User: The target is a carboxymuconolactone decarboxylase-like domain-containing protein from Thiotrichaceae.

Target sequence: MSLLAVVEPDQAEGEIAAIYASMMEAIGMVPNSMIMQSVNPRALRSLAENIGYIINHPSLSPVLFTLIRLGVSTDHSCVYCVTTNKGILMQAGMSLEQIDAIQADPTQAPLDEKEKALLLYTLKAVSASNEVGEKEIAELRESGASDLEIFDALGHGAAQLAGDVMINALKVENDF

Starting minibinder: GKTQKELDQEKIAEMFKEMAKLRRVVRDARRAAEAYLAKYGEGSRGSGEYQRLDQVHMDAINVLFAYMAEFKAFPIKINQ

Predicted structure:
């Protein structure tokens, strides 16, 4: 599953078992990317809490967050994450042809103007954070994005990058 | 006797044990197909043997998904 010893769901007890059970209820599976975090239960708890917030985000769509994860993971060559997020988009009704087009050109994303701007900003900022600044924030605000929405989109992209590094370094295997 | 909470926890534990078995079958089938490509190169994706290994992998995925669908049809309450 990965290079470090983990707590598999069928061997989990206590808080780890409760977190895994809540993930089954929330997303229908316990992915290897989450099981990887069981090496440090504090990290697992933190990730689970954040997933809950993102799934229930007050104003940003699940498709936006999934496309952020897809774009960041494409740019940083995380095959596990690319595969996982393509699957999520297919379950949401996109064809592989549509998904491949968006992967190649994020401007093709089926998002409204605000969320498309957030997507493109996040991908640029994660890959080249020193090349974005006040002008880009002003443009996001003009598109109708709140400061919370900007923070959460960027933060999600940054978290995905950190996750891509962990998954690649620890050789986390595909779920299927 | 056992409470309803204890019975639900046992069902969840049993589900994770069955999931682990099915996921190991999927993993082993995926690894076998990947090992074939590593040995004979990407061009071997069209070979009959790769297609057989890929079908074993897909069949394992279908068994896993059938179990997951059965579980969702009869949901277990978590954290009650």
């Amino acid at each position: 599953m990965s290079l470090l010893a983990v707590v598999e769901p069928d061997q989990a007890e206590g808080e780890i078992a409760a977190i895994y059970a809540s993930m089954m209820e929330a997303i229908g599976m316990v992915p290897n990317s989450m099981i990887m975090q069981s090496v440090n239960p504090r990290a697992l708890r933190s990730l689970a809490e954040n997933i809950g917030y993102i799934i229930n985000h007050p104003s940003l769509s699940p498709v936006l967050f999934t496309l952020i994860r897809l774009g960041v993971s494409t740019d940083h060559s995380c095959v596990y994450c690319v595969t996982t997020n393509k699957g999520i988009l297919m379950q949401a009704g996109m064809s592989l042809e549509q998904i491949d087009a968006i992967q190649a050109d994020p401007t093709q994303a089926p998002l409204d103007e605000k969320e498309k701007a957030l997507l493109l900003y996040t991908l640029k900022a994660v890959s080249a954070s020193n090349e974005v600044g006040e002008k880009e924030i002003a443009e996001l605000r003009e598109s109708g994005a709140s400061d919370l929405e900007i923070f959460d989109a960027l933060g999600h992209g940054a978290a995905q990058l950190a996750g891509d590094v962990m998954i690649n370094a620890l050789k986390v295997e595909n779920d299927f | 006797g056992k409470t309803q909470k204890e019975l639900d926890q046992e069902k969840i534990a049993e589900m994770f044990k069955e999931m682990a078995k099915l996921r190991r079958v999927v993993r082993d089938a995926r690894r076998a197909a990947e090992a074939y490509l590593a040995k004979y190169g990407e061009g071997s994706r069209g070979s009959g043997e790769y297609q057989r290994l890929d079908q074993v992998h897909m069949d394992a995925i279908n068994v896993l998904f059938a179990y997951m669908a059965e579980f969702k049809a009869f949901p277990i309450k978590i954290n009650q």

All structures and binding effects here are predicted, not measured.

Does Phe65Lys make the starting design a tighter or a looser binder?

Expert: Tighter, by prediction, so this mutant becomes the current lead. On binder helix 3, both the old ring and the new lysine rest against target Phe176. Lysine may suit the spot because its hydrocarbon stem can pack while its charged tip reaches water. Elsewhere, binder Lys72 meets target Gly28, binder Met15 leaves target Met24, and binder Arg23 loses its bonds to target Val30 and Asp175.

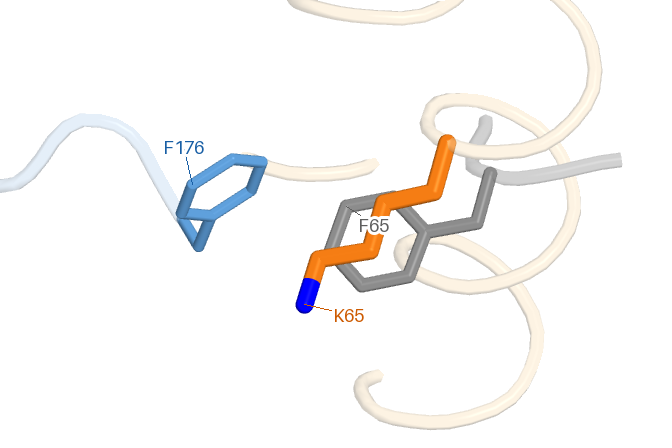
Phe65Lys beside target Phe176, with the old side chain gray, the new one orange and the target blue. Dashes in these pictures mark polar contacts in a single prediction; some don't hold up in repeat predictions, and the text doesn't count them.

User: What do Ile12Lys and Arg30Asp together do to binding?

Expert: They are predicted to impair it greatly. On binder helix 1, Ile12 only grazes target Ala21, whereas lysine forms a salt bridge with target Glu25. However, Asp30 loses arginine's salt bridge to target Glu173 and its hydrogen bond to the target's Asn174 backbone, and the binder shifts. Placing an acid near a glutamate plausibly hurts, though neither substitution is tested alone.

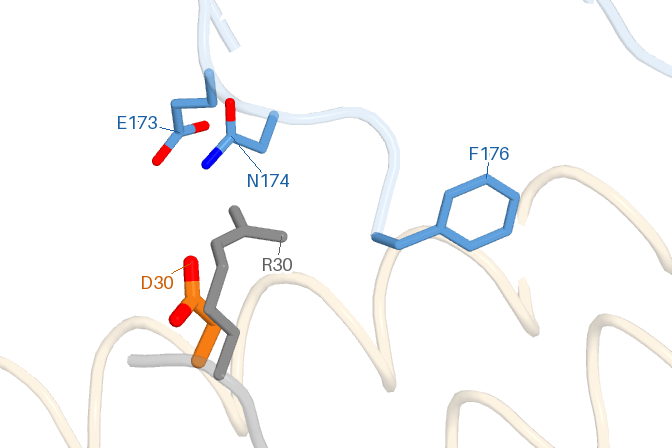
Arg30Asp with target Glu173, Asn174 and Phe176.

User: How would you class Phe16Tyr with Ala20Ile: stronger, weaker or unchanged?

Expert: Much weaker, as modelled. Binder Phe16, on helix 1, nestles among target Pro9, Asp10, Tyr20, Ala21, Met24 and Val30, and tyrosine keeps only Pro9 and Met24. Binder position 20 touches target Asp10 either way. The added hydroxyl may fit this largely nonpolar patch poorly, or the bulkier isoleucine may hold the helix away.

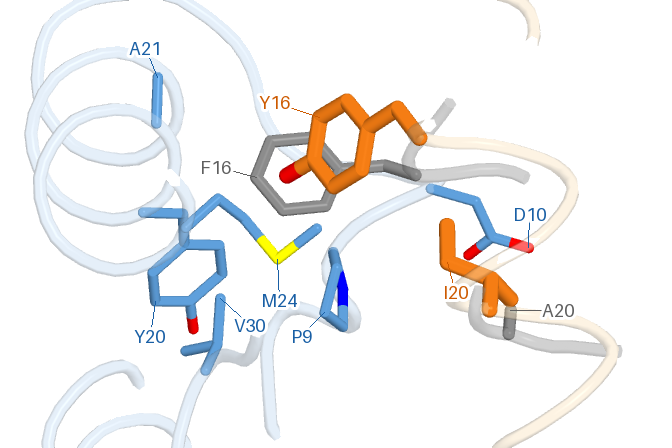
Phe16Tyr and Ala20Ile with target Pro9, Asp10, Tyr20, Ala21, Met24 and Val30.

User: What is the net effect of Met19Gln?

Expert: A net loss in computed binding. This helix 1 residue still touches target Met24, and glutamine adds contact with target Met29 and a hydrogen bond to the target's Gly28 backbone. But the binder moves, and its Lys72 leaves that glycine. The new bond may not repay the cost of stripping water from an amide.

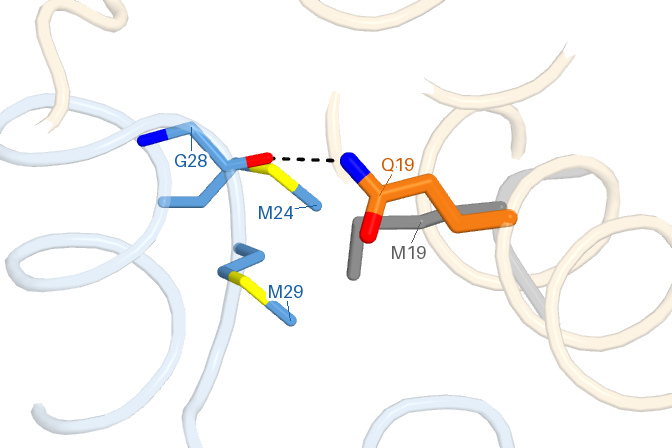
Met19Gln with target Met24, Gly28 and Met29.

User: In which direction does Lys65Met push binding?

Expert: Downward, in the prediction. Methionine lies against target Phe176 as lysine does, but the binder repositions and its Lys72 loses target Gly28. Since phenylalanine and methionine both trail lysine, this position seems to prefer a charged tip to a wholly nonpolar side chain.

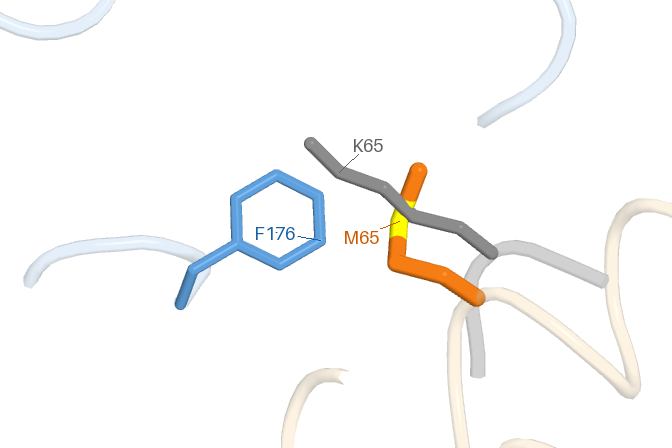
Lys65Met beside target Phe176.

User: If we make Arg23Asn, do we lose affinity?

Expert: Yes, predicted affinity falls. From binder helix 1, arginine hydrogen-bonds to target Asn32, while asparagine merely brushes target Asp175. It is probably too short to keep that bond, and it removes a positive charge near acidic target residues.

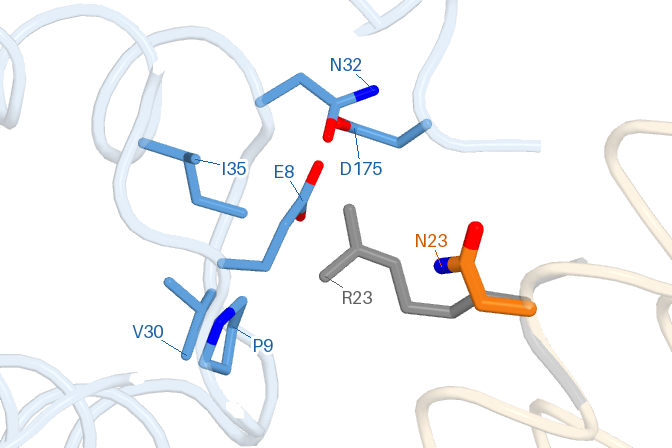
Arg23Asn with target Glu8, Pro9, Val30, Asn32, Ile35 and Asp175.

User: Is the Phe71Leu mutant tighter or looser than the current lead?

Expert: Far looser, as computed. Both side chains reach target Met24 from binder helix 3, but leucine lacks the broad aromatic face that often pairs well with methionine. The effects spread to helix 1, where binder Phe16 loses target Val30. A new salt bridge from binder Arg24 to target Asp10 evidently fails to compensate.

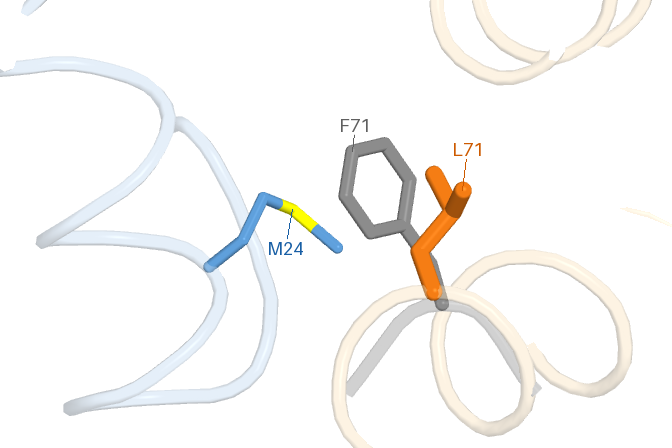
Phe71Leu beside target Met24.

User: Explain what Phe16Ala with Ala20Arg does to binding.

Expert: The pair is expected to impair it severely. The mutant cannot be placed reliably on the target, so its contacts are unknown. Alanine removes the ring that covers the patch around target Pro9 and Tyr20, and arginine adds bulk beside target Asp10. Either could be responsible.

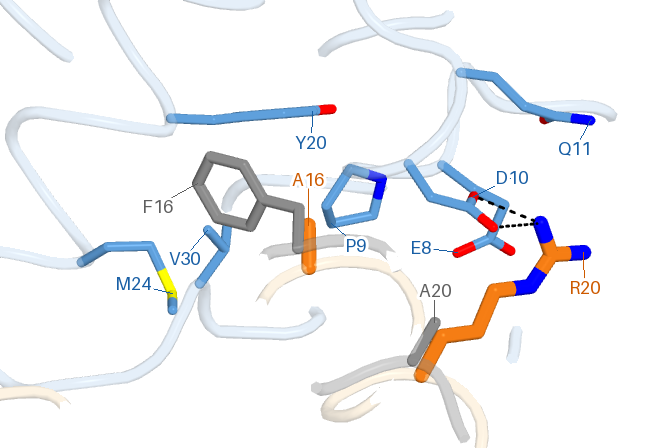
Phe16Ala and Ala20Arg with target residues including Pro9, Asp10, Tyr20 and Met24.

User: Does Arg31His plus Lys72Gln count as stronger, weaker or no change?

Expert: Stronger, by prediction, and both substitutions join Lys65 in the current lead. On binder helix 1, His31 trades a salt bridge with target Glu173 for a hydrogen bond. On helix 3, Gln72 keeps contact with target Gly28 and also lies against target Glu25, hydrogen-bonding to its backbone. Binder Arg30 gains a bond to the target's Phe176 backbone. These backbone bonds may explain the gain, but neither substitution can be credited alone.

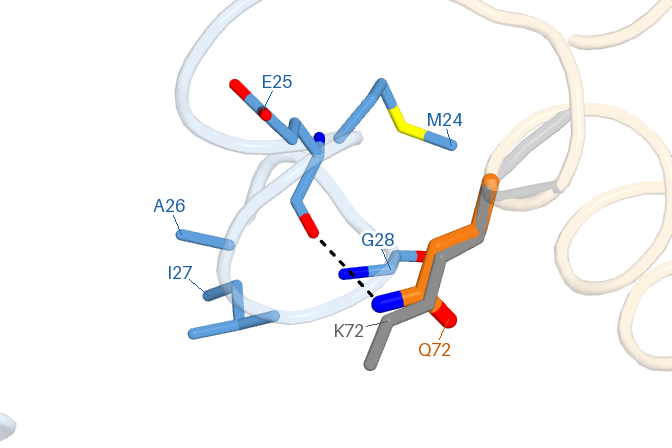
Lys72Gln with target Met24 through Gly28.

User: What is the net effect of adding Leu64Met and Phe71Trp?

Expert: A large net loss in modelled binding. Both sit on binder helix 3. Met64 keeps leucine's contact with target Phe176, but Trp71 gives up target Met24 and finds no lasting partner. The binder shifts, and its Gln72 loses the backbone bond to target Glu25. Tryptophan may be too large here, although methionine could contribute too.

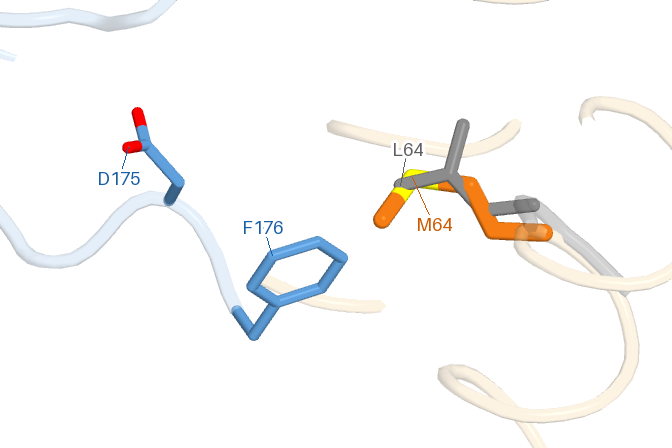
Leu64Met with target Asp175 and Phe176.

User: Which way does Phe71Leu push binding now that the current lead carries His31 and Gln72?

Expert: Downward again in the prediction, though less steeply. Leucine still meets target Met24, while binder Ile76 loses target Glu25. A loss in both backgrounds suggests that the ring supplies something a smaller hydrophobic group cannot.

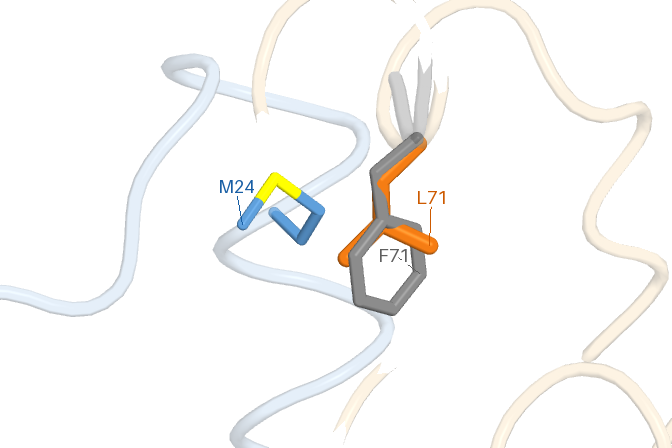
Phe71Leu next to target Met24.

User: Do we lose affinity with Val26Leu and Lys65His?

Expert: Yes, computed affinity falls sharply. Binder positions 26, on helix 1, and 65, on helix 3, both touch target Phe176 before and after, yet the binder settles differently. Leucine may crowd that ring, and histidine lacks lysine's flexibility and dependable charge. The two effects cannot be separated.

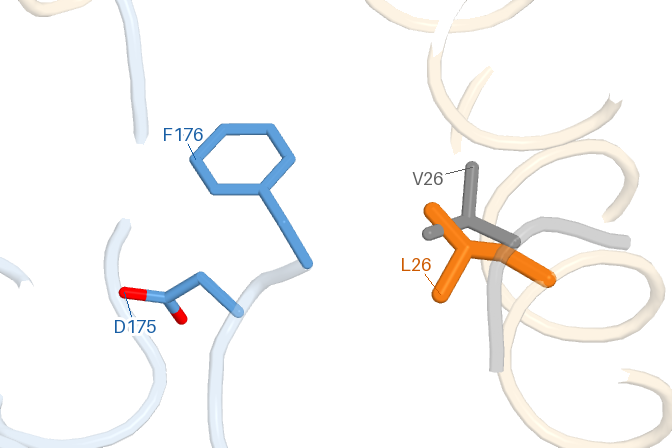
Val26Leu with target Asp175 and Phe176.

User: Does Leu64Val bind more tightly or more loosely than the current lead?

Expert: Far more loosely, as predicted. Valine still touches target Phe176, but it is shorter and less comfortable in a helix. Binder Met19 loses target Met24, and binder Gln72 loses its bond to target Glu25, which suggests that leucine helps seat the wider interface.

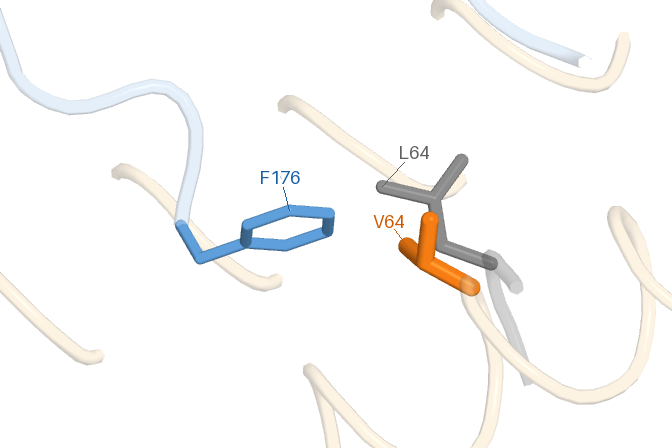
Leu64Val beside target Phe176.

User: What do Lys17Tyr and Phe71Thr do to binding?

Expert: They are predicted to impair it heavily. Binder position 17, on helix 1, only skims target Asp10 with either residue. Thr71 retains contact with target Met24 and adds a hydrogen bond to the target's Gly28 backbone, but the binder shifts and its Gln72 no longer bonds to target Glu25. Losing the ring is the likelier cause, given the Phe71Leu results.

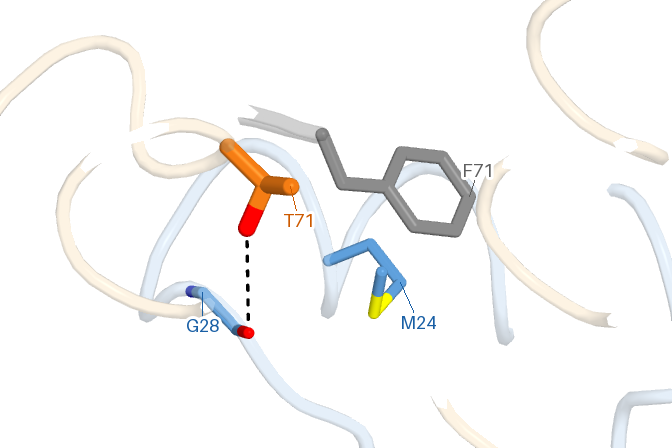
Phe71Thr with target Met24 and Gly28.

User: Where does Pro75Leu belong: stronger, weaker or no change?

Expert: Stronger, as modelled, and it becomes the current lead. Proline on binder helix 3 makes no consistent target contact, whereas leucine lies against target Met24 and Glu25. Binder Asn79 gains a hydrogen bond to that glutamate, and binder Arg23 a salt bridge with target Glu8. Leucine probably extends the nonpolar cover over the target helix, and removing proline may steady the binder's own helix.

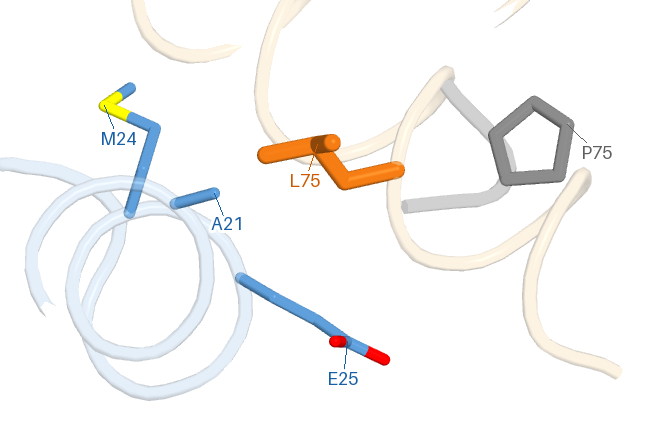
Pro75Leu with target Ala21, Met24 and Glu25.

User: What is the net effect of Arg23Glu with Ile61Met?

Expert: A large net loss in predicted binding. No dependable arrangement emerges, so only the old contacts offer clues. Binder Arg23 bonds to target Glu8 and Asn32, and binder Ile61, on helix 3, touches target Phe176. Reversing the charge would likely repel the target glutamate, but methionine's share is unknown.

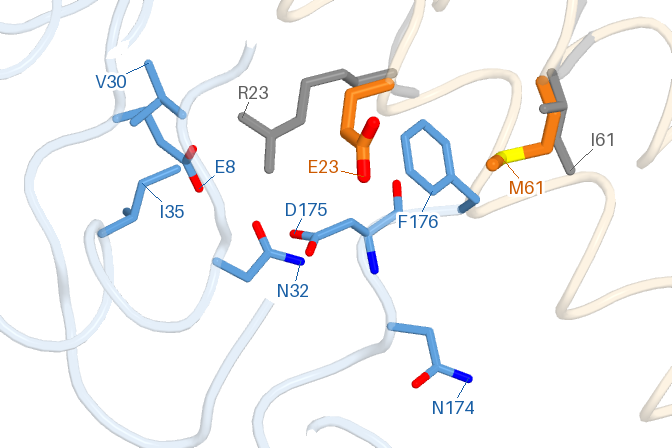
Arg23Glu and Ile61Met laid onto the earlier design's pose, with target residues including Glu8, Asn32, Asp175 and Phe176.

User: Which design is best overall, and what does this target want from a binder?

Expert: The best carries Arg31His, Phe65Lys, Lys72Gln and Pro75Leu. It is predicted to bind far better than the starting design, with a confidently modelled interface.

Its sequence: GKTQKELDQEKIAEMFKEMAKLRRVVRDARHAAEAYLAKYGEGSRGSGEYQRLDQVHMDAINVLKAYMAEFQAFLIKINQ

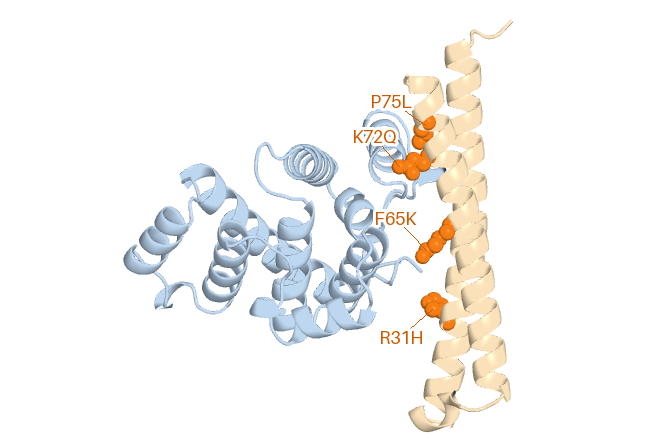
The final complex, with the target pale blue, the binder pale orange and side chains that differ from the start as orange spheres.

The predictions favor closely fitted nonpolar side chains at two sites. Binder Phe16 covers target Pro9, Tyr20 and Ala21, while binder Met19, Met68, Phe71 and Leu75 gather around neighboring target Met24. At the other site, binder Val26, Ile61, Leu64 and Met68 surround target Phe176, with lysine the best residue tried at binder position 65.

Around these sites, they favor arginine at binder positions 23 and 30, facing target Glu8 and Glu173. Hydrogen bonds complete the interface, from binder His31 to target Glu173, binder His57 to the target's Phe176 backbone, and binder Gln72 and Asn79 to target Glu25.

They disfavor shrinking binder Phe71, Leu64 or Arg23, or making Met19 polar. Replacing binder Phe16 or putting acids at positions 23 and 30 also looks risky, though that evidence comes only from paired substitutions. An extra hydrogen bond or salt bridge is not enough in itself, since many mutants gain one and are still predicted to bind more weakly.